Side-chain replacements in a minibinder against a Bacteroidota inclusion body protein

The starting design is a helical minibinder of 83 residues, with no convincing position on its target, an inclusion body protein from Bacteroidota. All structures and effects on binding here are computed rather than measured, and may be mistaken.

Target sequence: MSQINVLIAVDALGAVVSGNLQGNVYLIDTNKFMGSNAEGNSELVTSCHDEDTIVWTVAPIDPGINVVISSFTGDIVTQNICIPKKQDGEGLTWKGTVVAPSPLPTSNTQYSVVLSIDGTQMAFDPFLSIVPTSQSLAAK

Starting design: QNIEEAIEKIRAEHREAVSGIRSALEMKKSRLRARRAAAGDDEEDEEEIEQFIKKFEEAFNDFIEEMREQKEEEIRLLRKAAQ

The predicted pose of the binder on its target:
Amino acid sequence: MSQINVLIAVDALGAVVSGNLQGNVYLIDTNKFMGSNAEGNSELVTSCHDEDTIVWTVAPIDPGINVVISSFTGDIVTQNICIPKKQDGEGLTWKGTVVAPSPLPTSNTQYSVVLSIDGTQMAFDPFLSIVPTSQSLAAK
Amino acid sequence: QNIEEAIEKIRAEHREAVSGIRSALEMKKSRLRARRAAAGDDEEDEEEIEQFIKKFEEAFNDFIEEMREQKEEEIRLLRKAAQ
């Protein structure tokens, strides 16, 4: 098992002014990188294994605008695959453990991250790709 | 022998990830400069935009360093297990 760190960098002013979070968010993880793009087809796919821990962190880029994670929704929650829990009082850091279903999904598992940007809730929809652990360097 | 192949794969994936992160950072910096210039442009606003971009770079660079440290620890443990 390993820890996967996901950085959420937000152009908060751009998101609020445009009303479009998906064009103004950048997600990066420690296993794979996939940036957002302005056309709304930006979809970080985080590769993970059963029992991996994922930590999501919001980077405080805009000092005058408060950005925190309000909640997680989507298939990872409703299917009990990964249920993130807030690690701090404000919601800057959330952590969840992957519980891979049996059999493993044949496609990516979608989820939604709901951000609060100065009290306005906006969401974007990344993915997990759950891969077999028996063929990974993480297995002992 | 399989250990050296695994280490080479880890390092290659790391190099690709860092390269992708740096490319995305440069694209975001370019978009931020273009958007702010279109909205209103003077010398004082340019300094504020560059300070925001610098903070964005710092966050990305900190994250890249964290990635590097995690990958080097993975390699260290893999080599130790192979001894």

Each mutant is made from the incumbent, the best design so far, and compared with it. Residues belong to the binder unless marked as the target's.

The first mutant, p.Met67Val in helix 2, ranks better and becomes the incumbent. The binder now has a credible pose, with Val67 resting against target Thr30. A compact, branched side chain may fit there more readily than flexible methionine, though the start offers no reliable contacts for comparison.

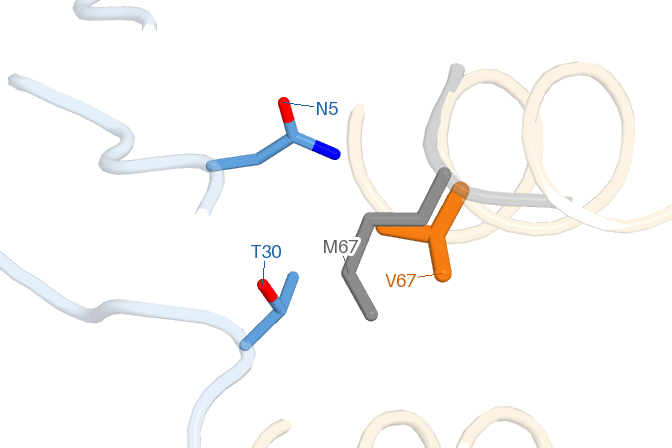
The p.Met67Val site by target Asn5 and Thr30, with the old binder overlaid on the new pose, the old side chain gray, the new orange and target residues blue. These views use one predicted model apiece and draw its polar contacts as dashes; only those that persist from model to model count as bonds in the text.

With p.Arg31Tyr in helix 1 and p.Phe56Asp in helix 2, the modelled interface deteriorates sharply. In the incumbent, Arg31 hydrogen-bonds to the backbone of target Asn37, and Phe56 lies against target Ala9, Tyr26 and Ile61. The mutant cannot be placed reliably and is dropped. A charged aspartate in that hydrophobic patch is a plausible cause, but the two effects cannot be separated.

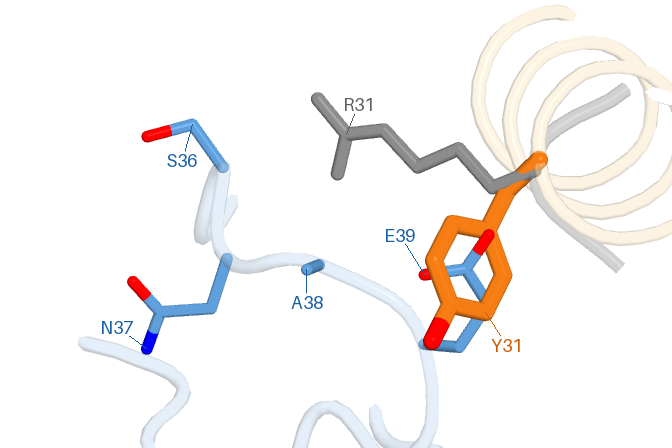
The p.Arg31Tyr site, overlaid on the earlier pose, near target Asn37 and Ala38.

Pairing p.Lys28Phe with p.Arg31Glu, both in helix 1, ranks far better, and both are kept. Phe28 retains the lysine's contacts with target Tyr26 and Glu39 and adds target Gly40. Glu31 gives up the arginine's hydrogen bond and only grazes target Tyr26. Elsewhere, Leu32 meets that tyrosine, while Glu13 and Glu16 reach target Phe33. An aromatic ring may suit the tyrosine's surroundings better than lysine does, although either replacement could account for the gain.

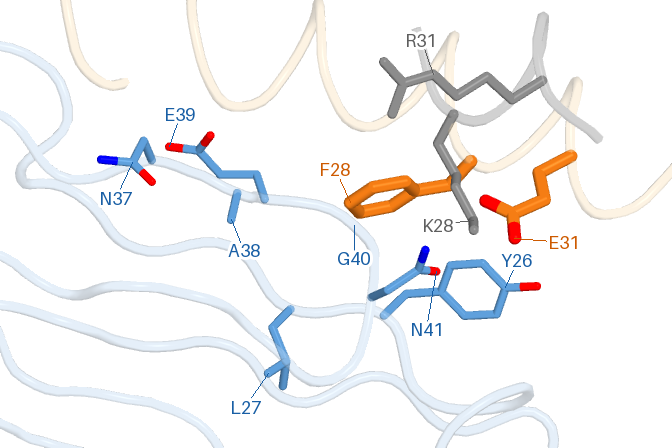
The p.Lys28Phe and p.Arg31Glu sites with target Tyr26, Asn37, Glu39 and Gly40.

The helix 2 replacements p.Phe56Leu and p.Gln70His rank far worse and are discarded. Beforehand, Phe56 covers its hydrophobic patch, while Gln70 touches target Gln3 and hydrogen-bonds to target Asn5; afterwards, no dependable pose remains. Leucine is hydrophobic too, so the patch may need the breadth of a ring, but the histidine could also be responsible.

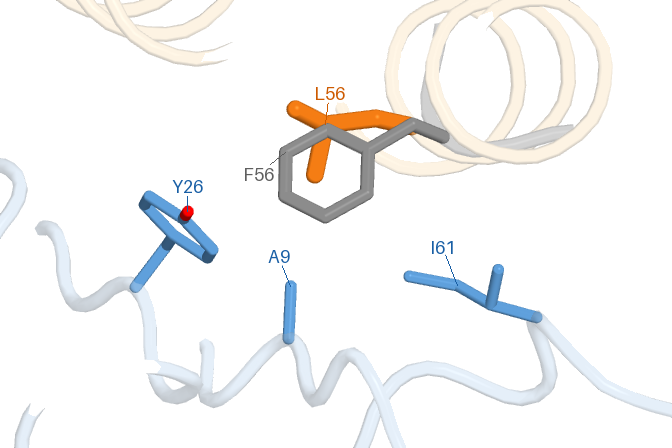
The p.Phe56Leu site with target Ala9, Tyr26 and Ile61.

Combining p.Arg36Leu in helix 1 with p.Gln70Val in helix 2 makes the modelled interface deteriorate greatly, so the incumbent stays. Position 36 skims target Asp11 with either side chain. Val70 still touches target Gln3 but has no amide to bond with target Asn5, and the binder shifts. Losing that bond or the arginine's charge may contribute.

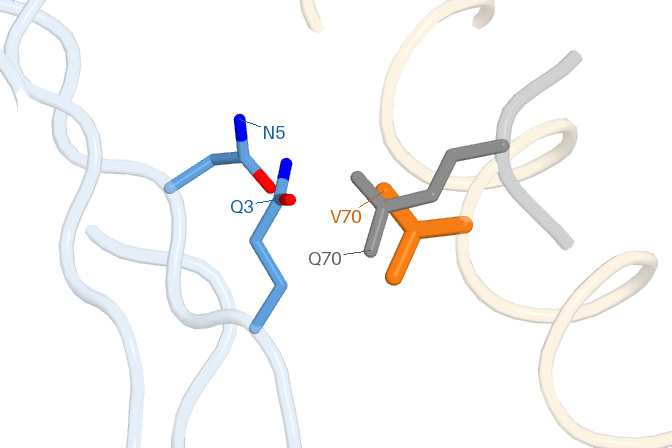
The p.Gln70Val site with target Gln3 and Asn5.

A mutant carrying p.Lys55Thr and p.Ala59Leu in helix 2 ranks about level and is not adopted. Glancing contacts become fuller ones: Thr55 sits against target Ile61, and Leu59 against target Ala59 and Ile61. More contact in a model does not necessarily make a better design.

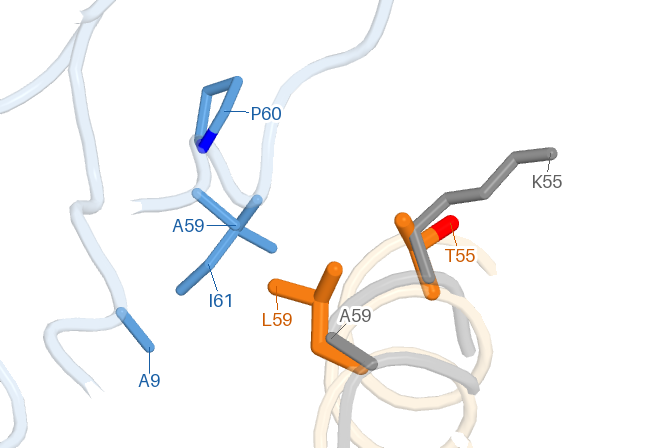
The p.Ala59Leu and p.Lys55Thr sites with target Ala59, Pro60 and Ile61.

With p.Ala24Gly in helix 1 and p.Ala59Val in helix 2, the modelled interface improves, giving a new incumbent. Gly24 largely loses the alanine's contact with target Ile28, while Val59 settles against target Leu7 and Ile61, which alanine scarcely reaches. Glu66 gains a hydrogen bond to target Thr57, but Gln70 loses its bond to target Asn5, Phe56 leaves target Ala9, and Glu13 leaves target Phe33. Valine plausibly fills a small hydrophobic gap, though the credit belongs to the pair.

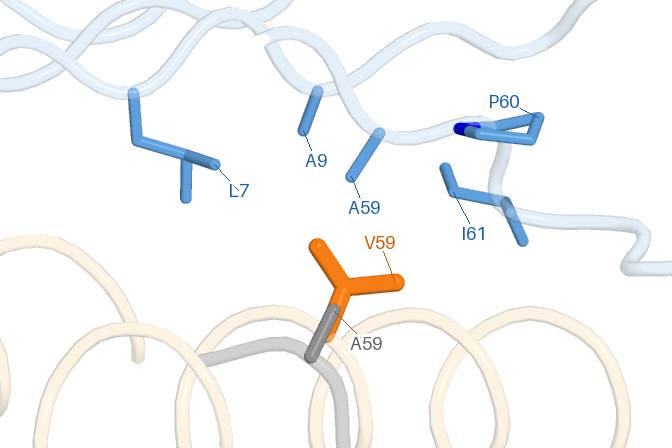
The p.Ala59Val site with target Leu7, Ala59 and Ile61.

Introducing p.Ile21Gln and p.Ser23Gln into helix 1 ranks far worse, and neither is kept. Gln21, like the isoleucine, only brushes the target around Ile28 and Thr30, and Gln23 loses the serine's faint contact with target Lys32. The binder shifts, gaining some contacts but parting Leu32 from target Tyr26, Val59 from target Ile61 and Phe63 from target Thr30. The light contacts at the replaced positions do not explain so large an effect.

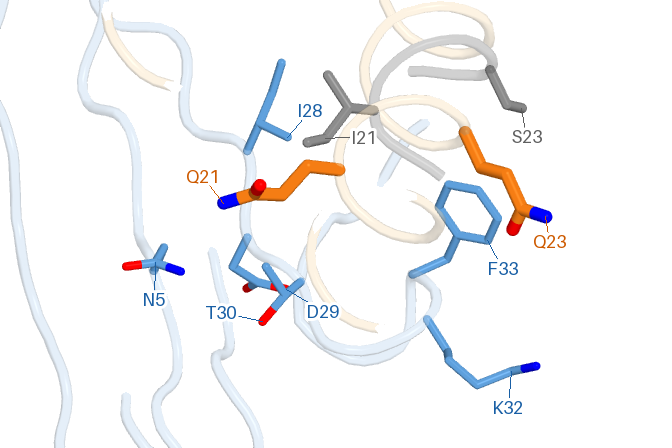
The p.Ile21Gln and p.Ser23Gln sites with target Ile28, Thr30 and Lys32.

On its own, p.Val59Phe in helix 2 causes the modelled interface to deteriorate severely, and valine stays. Where valine fits against target Leu7 and Ile61, phenylalanine leaves the binder without a trustworthy pose. Since alanine, valine and leucine are all accommodated here, the likely explanation is a space too tight for a large, rigid ring.

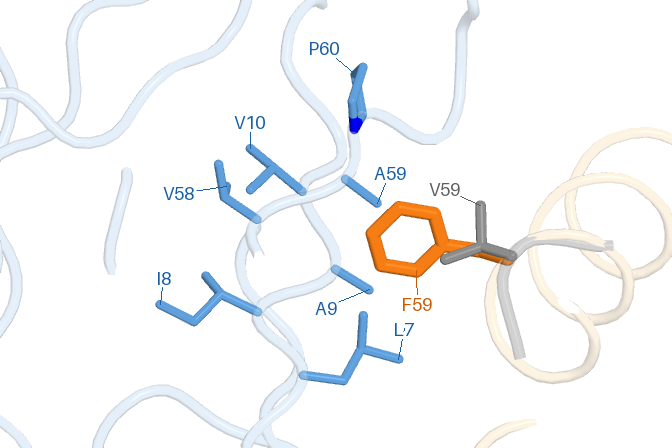
The p.Val59Phe site, overlaid on the earlier pose, near target Leu7, Ala9 and Ala59.

Together, p.Leu32Phe in helix 1 and p.Lys55Asn in helix 2 rank better and are carried forward. Phe32 has less contact with target Tyr26 than leucine does. Asn55 stays against target Ile61 and trades the lysine's salt bridge with target Asp62 for a hydrogen bond to that isoleucine's backbone. Val59 moves from target Ile61 to target Ala59. A short amide may hold this target loop more precisely than a long, mobile lysine, though it is not tested alone.

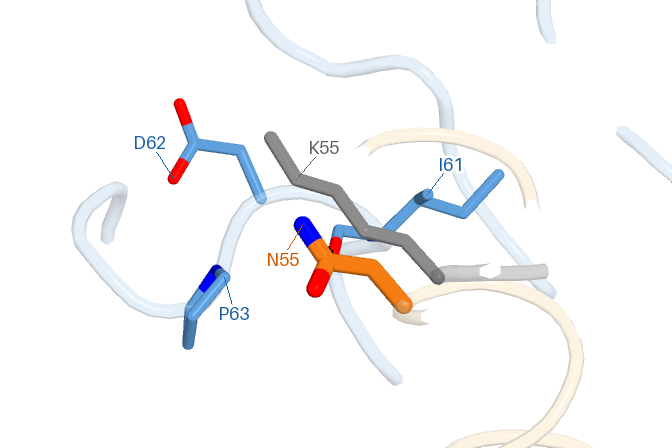
The p.Lys55Asn site with target Ile61, Asp62 and Pro63.

The mutant with p.Phe63Ser and p.Glu66Asn in helix 2 ranks far worse and is rejected. In the incumbent, Phe63 spans target Asn5, Val6, Leu7, Ile28 and Thr30, and Glu66 hydrogen-bonds to target Thr57. With both shortened, the placement becomes uncertain. Small, polar serine probably leaves the surface under the ring uncovered, and asparagine may add to the loss.

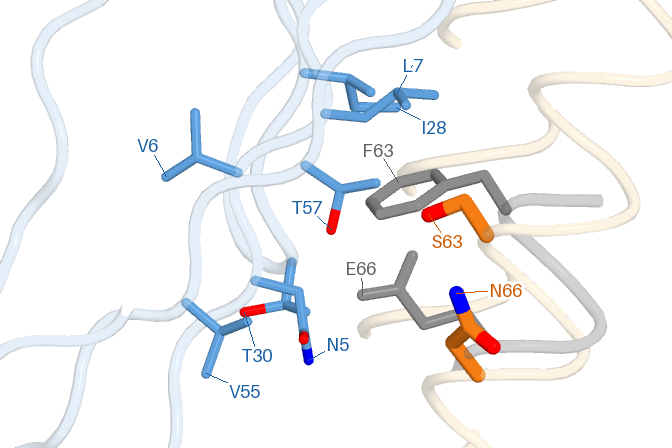
The p.Phe63Ser and p.Glu66Asn sites with target Asn5, Leu7, Ile28, Thr30 and Thr57.

After p.Ala17Asp in helix 1, the ranking is essentially unchanged, and the incumbent holds. Aspartate touches target Thr30 as alanine does, suggesting room for a charge beside this polar residue. Phe28 loses contact with target Glu39 and Gly40, and Val67 with target Thr30, at no evident net cost.

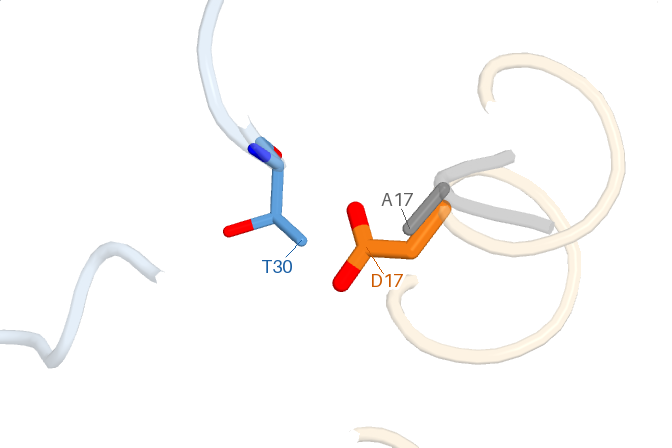
The p.Ala17Asp site with target Thr30.

Coupling p.Ala17Asp with p.Gln70Tyr in helix 2 also ranks about the same, and neither is retained. Asp17 again meets target Thr30 while Val67 leaves it. Tyr70 lies against target Gln3 without the hydrogen bond that glutamine now makes to it, so that bond appears dispensable.

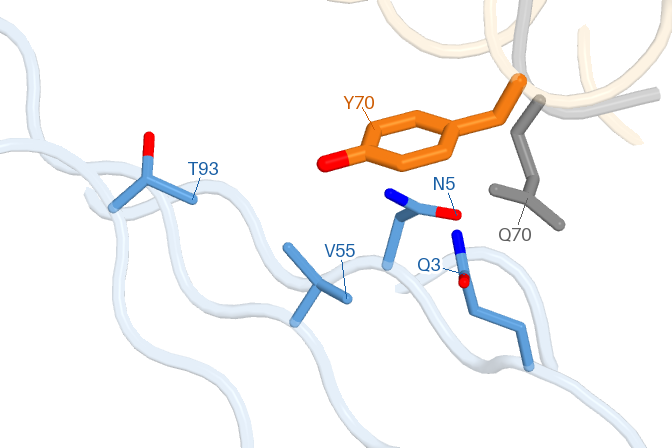
The p.Gln70Tyr site with target Gln3, Asn5, Val55 and Thr93.

With p.Phe28Pro in helix 1 and p.Glu66Asp in helix 2, the modelled interface deteriorates, and the mutant is set aside. Phe28 reaches target Tyr26, Ile28, Glu39 and Gly40, whereas proline keeps only the tyrosine. Asp66, one carbon shorter than glutamate, loses the bond to target Thr57. Reduced reach at either site could matter, as could proline's tendency to disrupt helices.

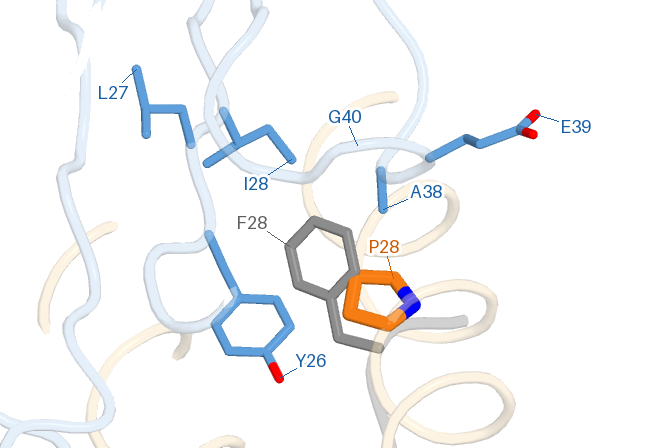
The p.Phe28Pro site with target Tyr26, Ile28, Glu39 and Gly40.

The helix 1 pair p.Ala17Asn and p.Met27Phe ranks worse and goes no further. Asn17 preserves the contact with target Thr30, while Phe27 loses the methionine's light touch on target Glu39 and Gly40. The tolerance for similarly sized aspartate at position 17 points tentatively to Phe27, but these contacts explain little.

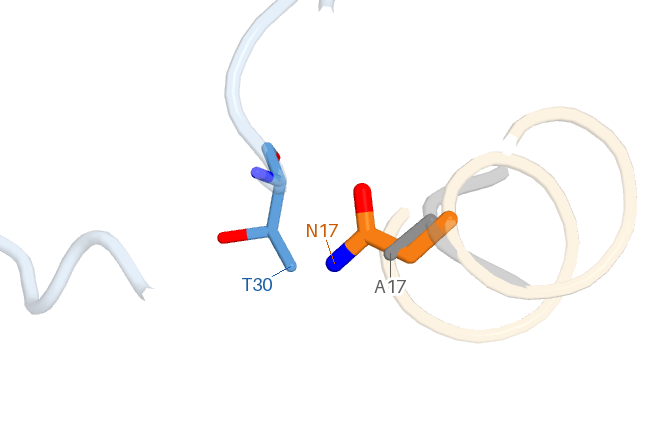
The p.Ala17Asn site with target Thr30.

Tested alone, p.Gln70Tyr in helix 2 leaves the ranking much as it is, so glutamine remains. Tyrosine again keeps the contact with target Gln3 and forgoes the hydrogen bond. With each replacement neutral by itself, its earlier pairing with p.Ala17Asp is unlikely to conceal opposing effects.

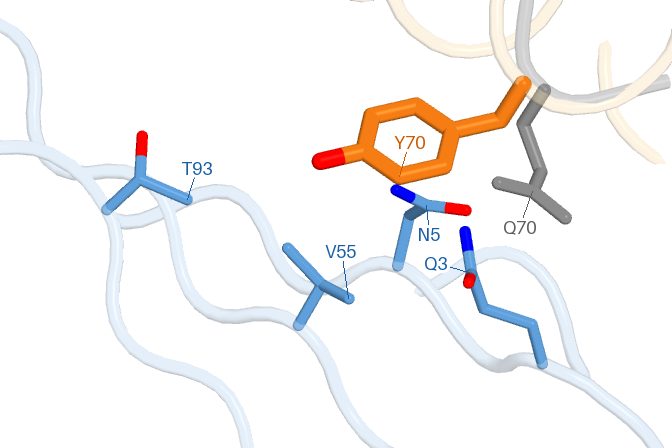
The p.Gln70Tyr site beside target Gln3 and Asn5.

The best design overall ranks far better than the start and has a confidently predicted interface. It carries p.Ala24Gly, p.Lys28Phe, p.Arg31Glu, p.Leu32Phe, p.Lys55Asn, p.Ala59Val and p.Met67Val.

Final design: QNIEEAIEKIRAEHREAVSGIRSGLEMFKSEFRARRAAAGDDEEDEEEIEQFIKNFEEVFNDFIEEVREQKEEEIRLLRKAAQ

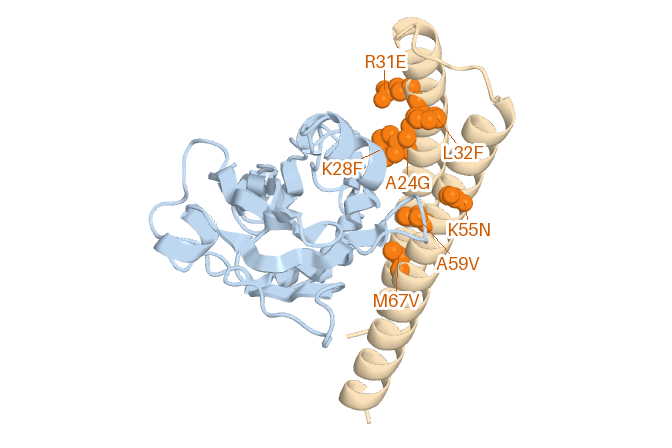
The whole final complex, with the target pale blue, the binder pale orange and side chains that differ from the start as orange spheres.

For this target, the predictions favor a hydrophobic face on helix 2, laid across the strands bearing target Leu7, Tyr26 and Ile28 and extending to target Ile61. Phe52, Phe56, Phe60 and Phe63 supply broad rings, joined by Phe28 from helix 1, while compact valines suit positions 59 and 67. Polar side chains complete the interface: Asn55 bonds to the backbone of target Ile61, Glu66 to target Thr57 and Arg35 to target Tyr26. The roles of Arg35, Phe52 and Phe60 rest on modelled contacts alone, and most other preferences come from paired replacements.

Position 17 accepts alanine or aspartate, and position 70 glutamine or tyrosine. The predictions most directly disfavor a bulky ring at position 59. Less certainly, they also argue against giving up the rings at 28, 56 and 63, shortening Glu66, putting histidine or valine at 70 or phenylalanine at 27, and placing glutamines at both 21 and 23.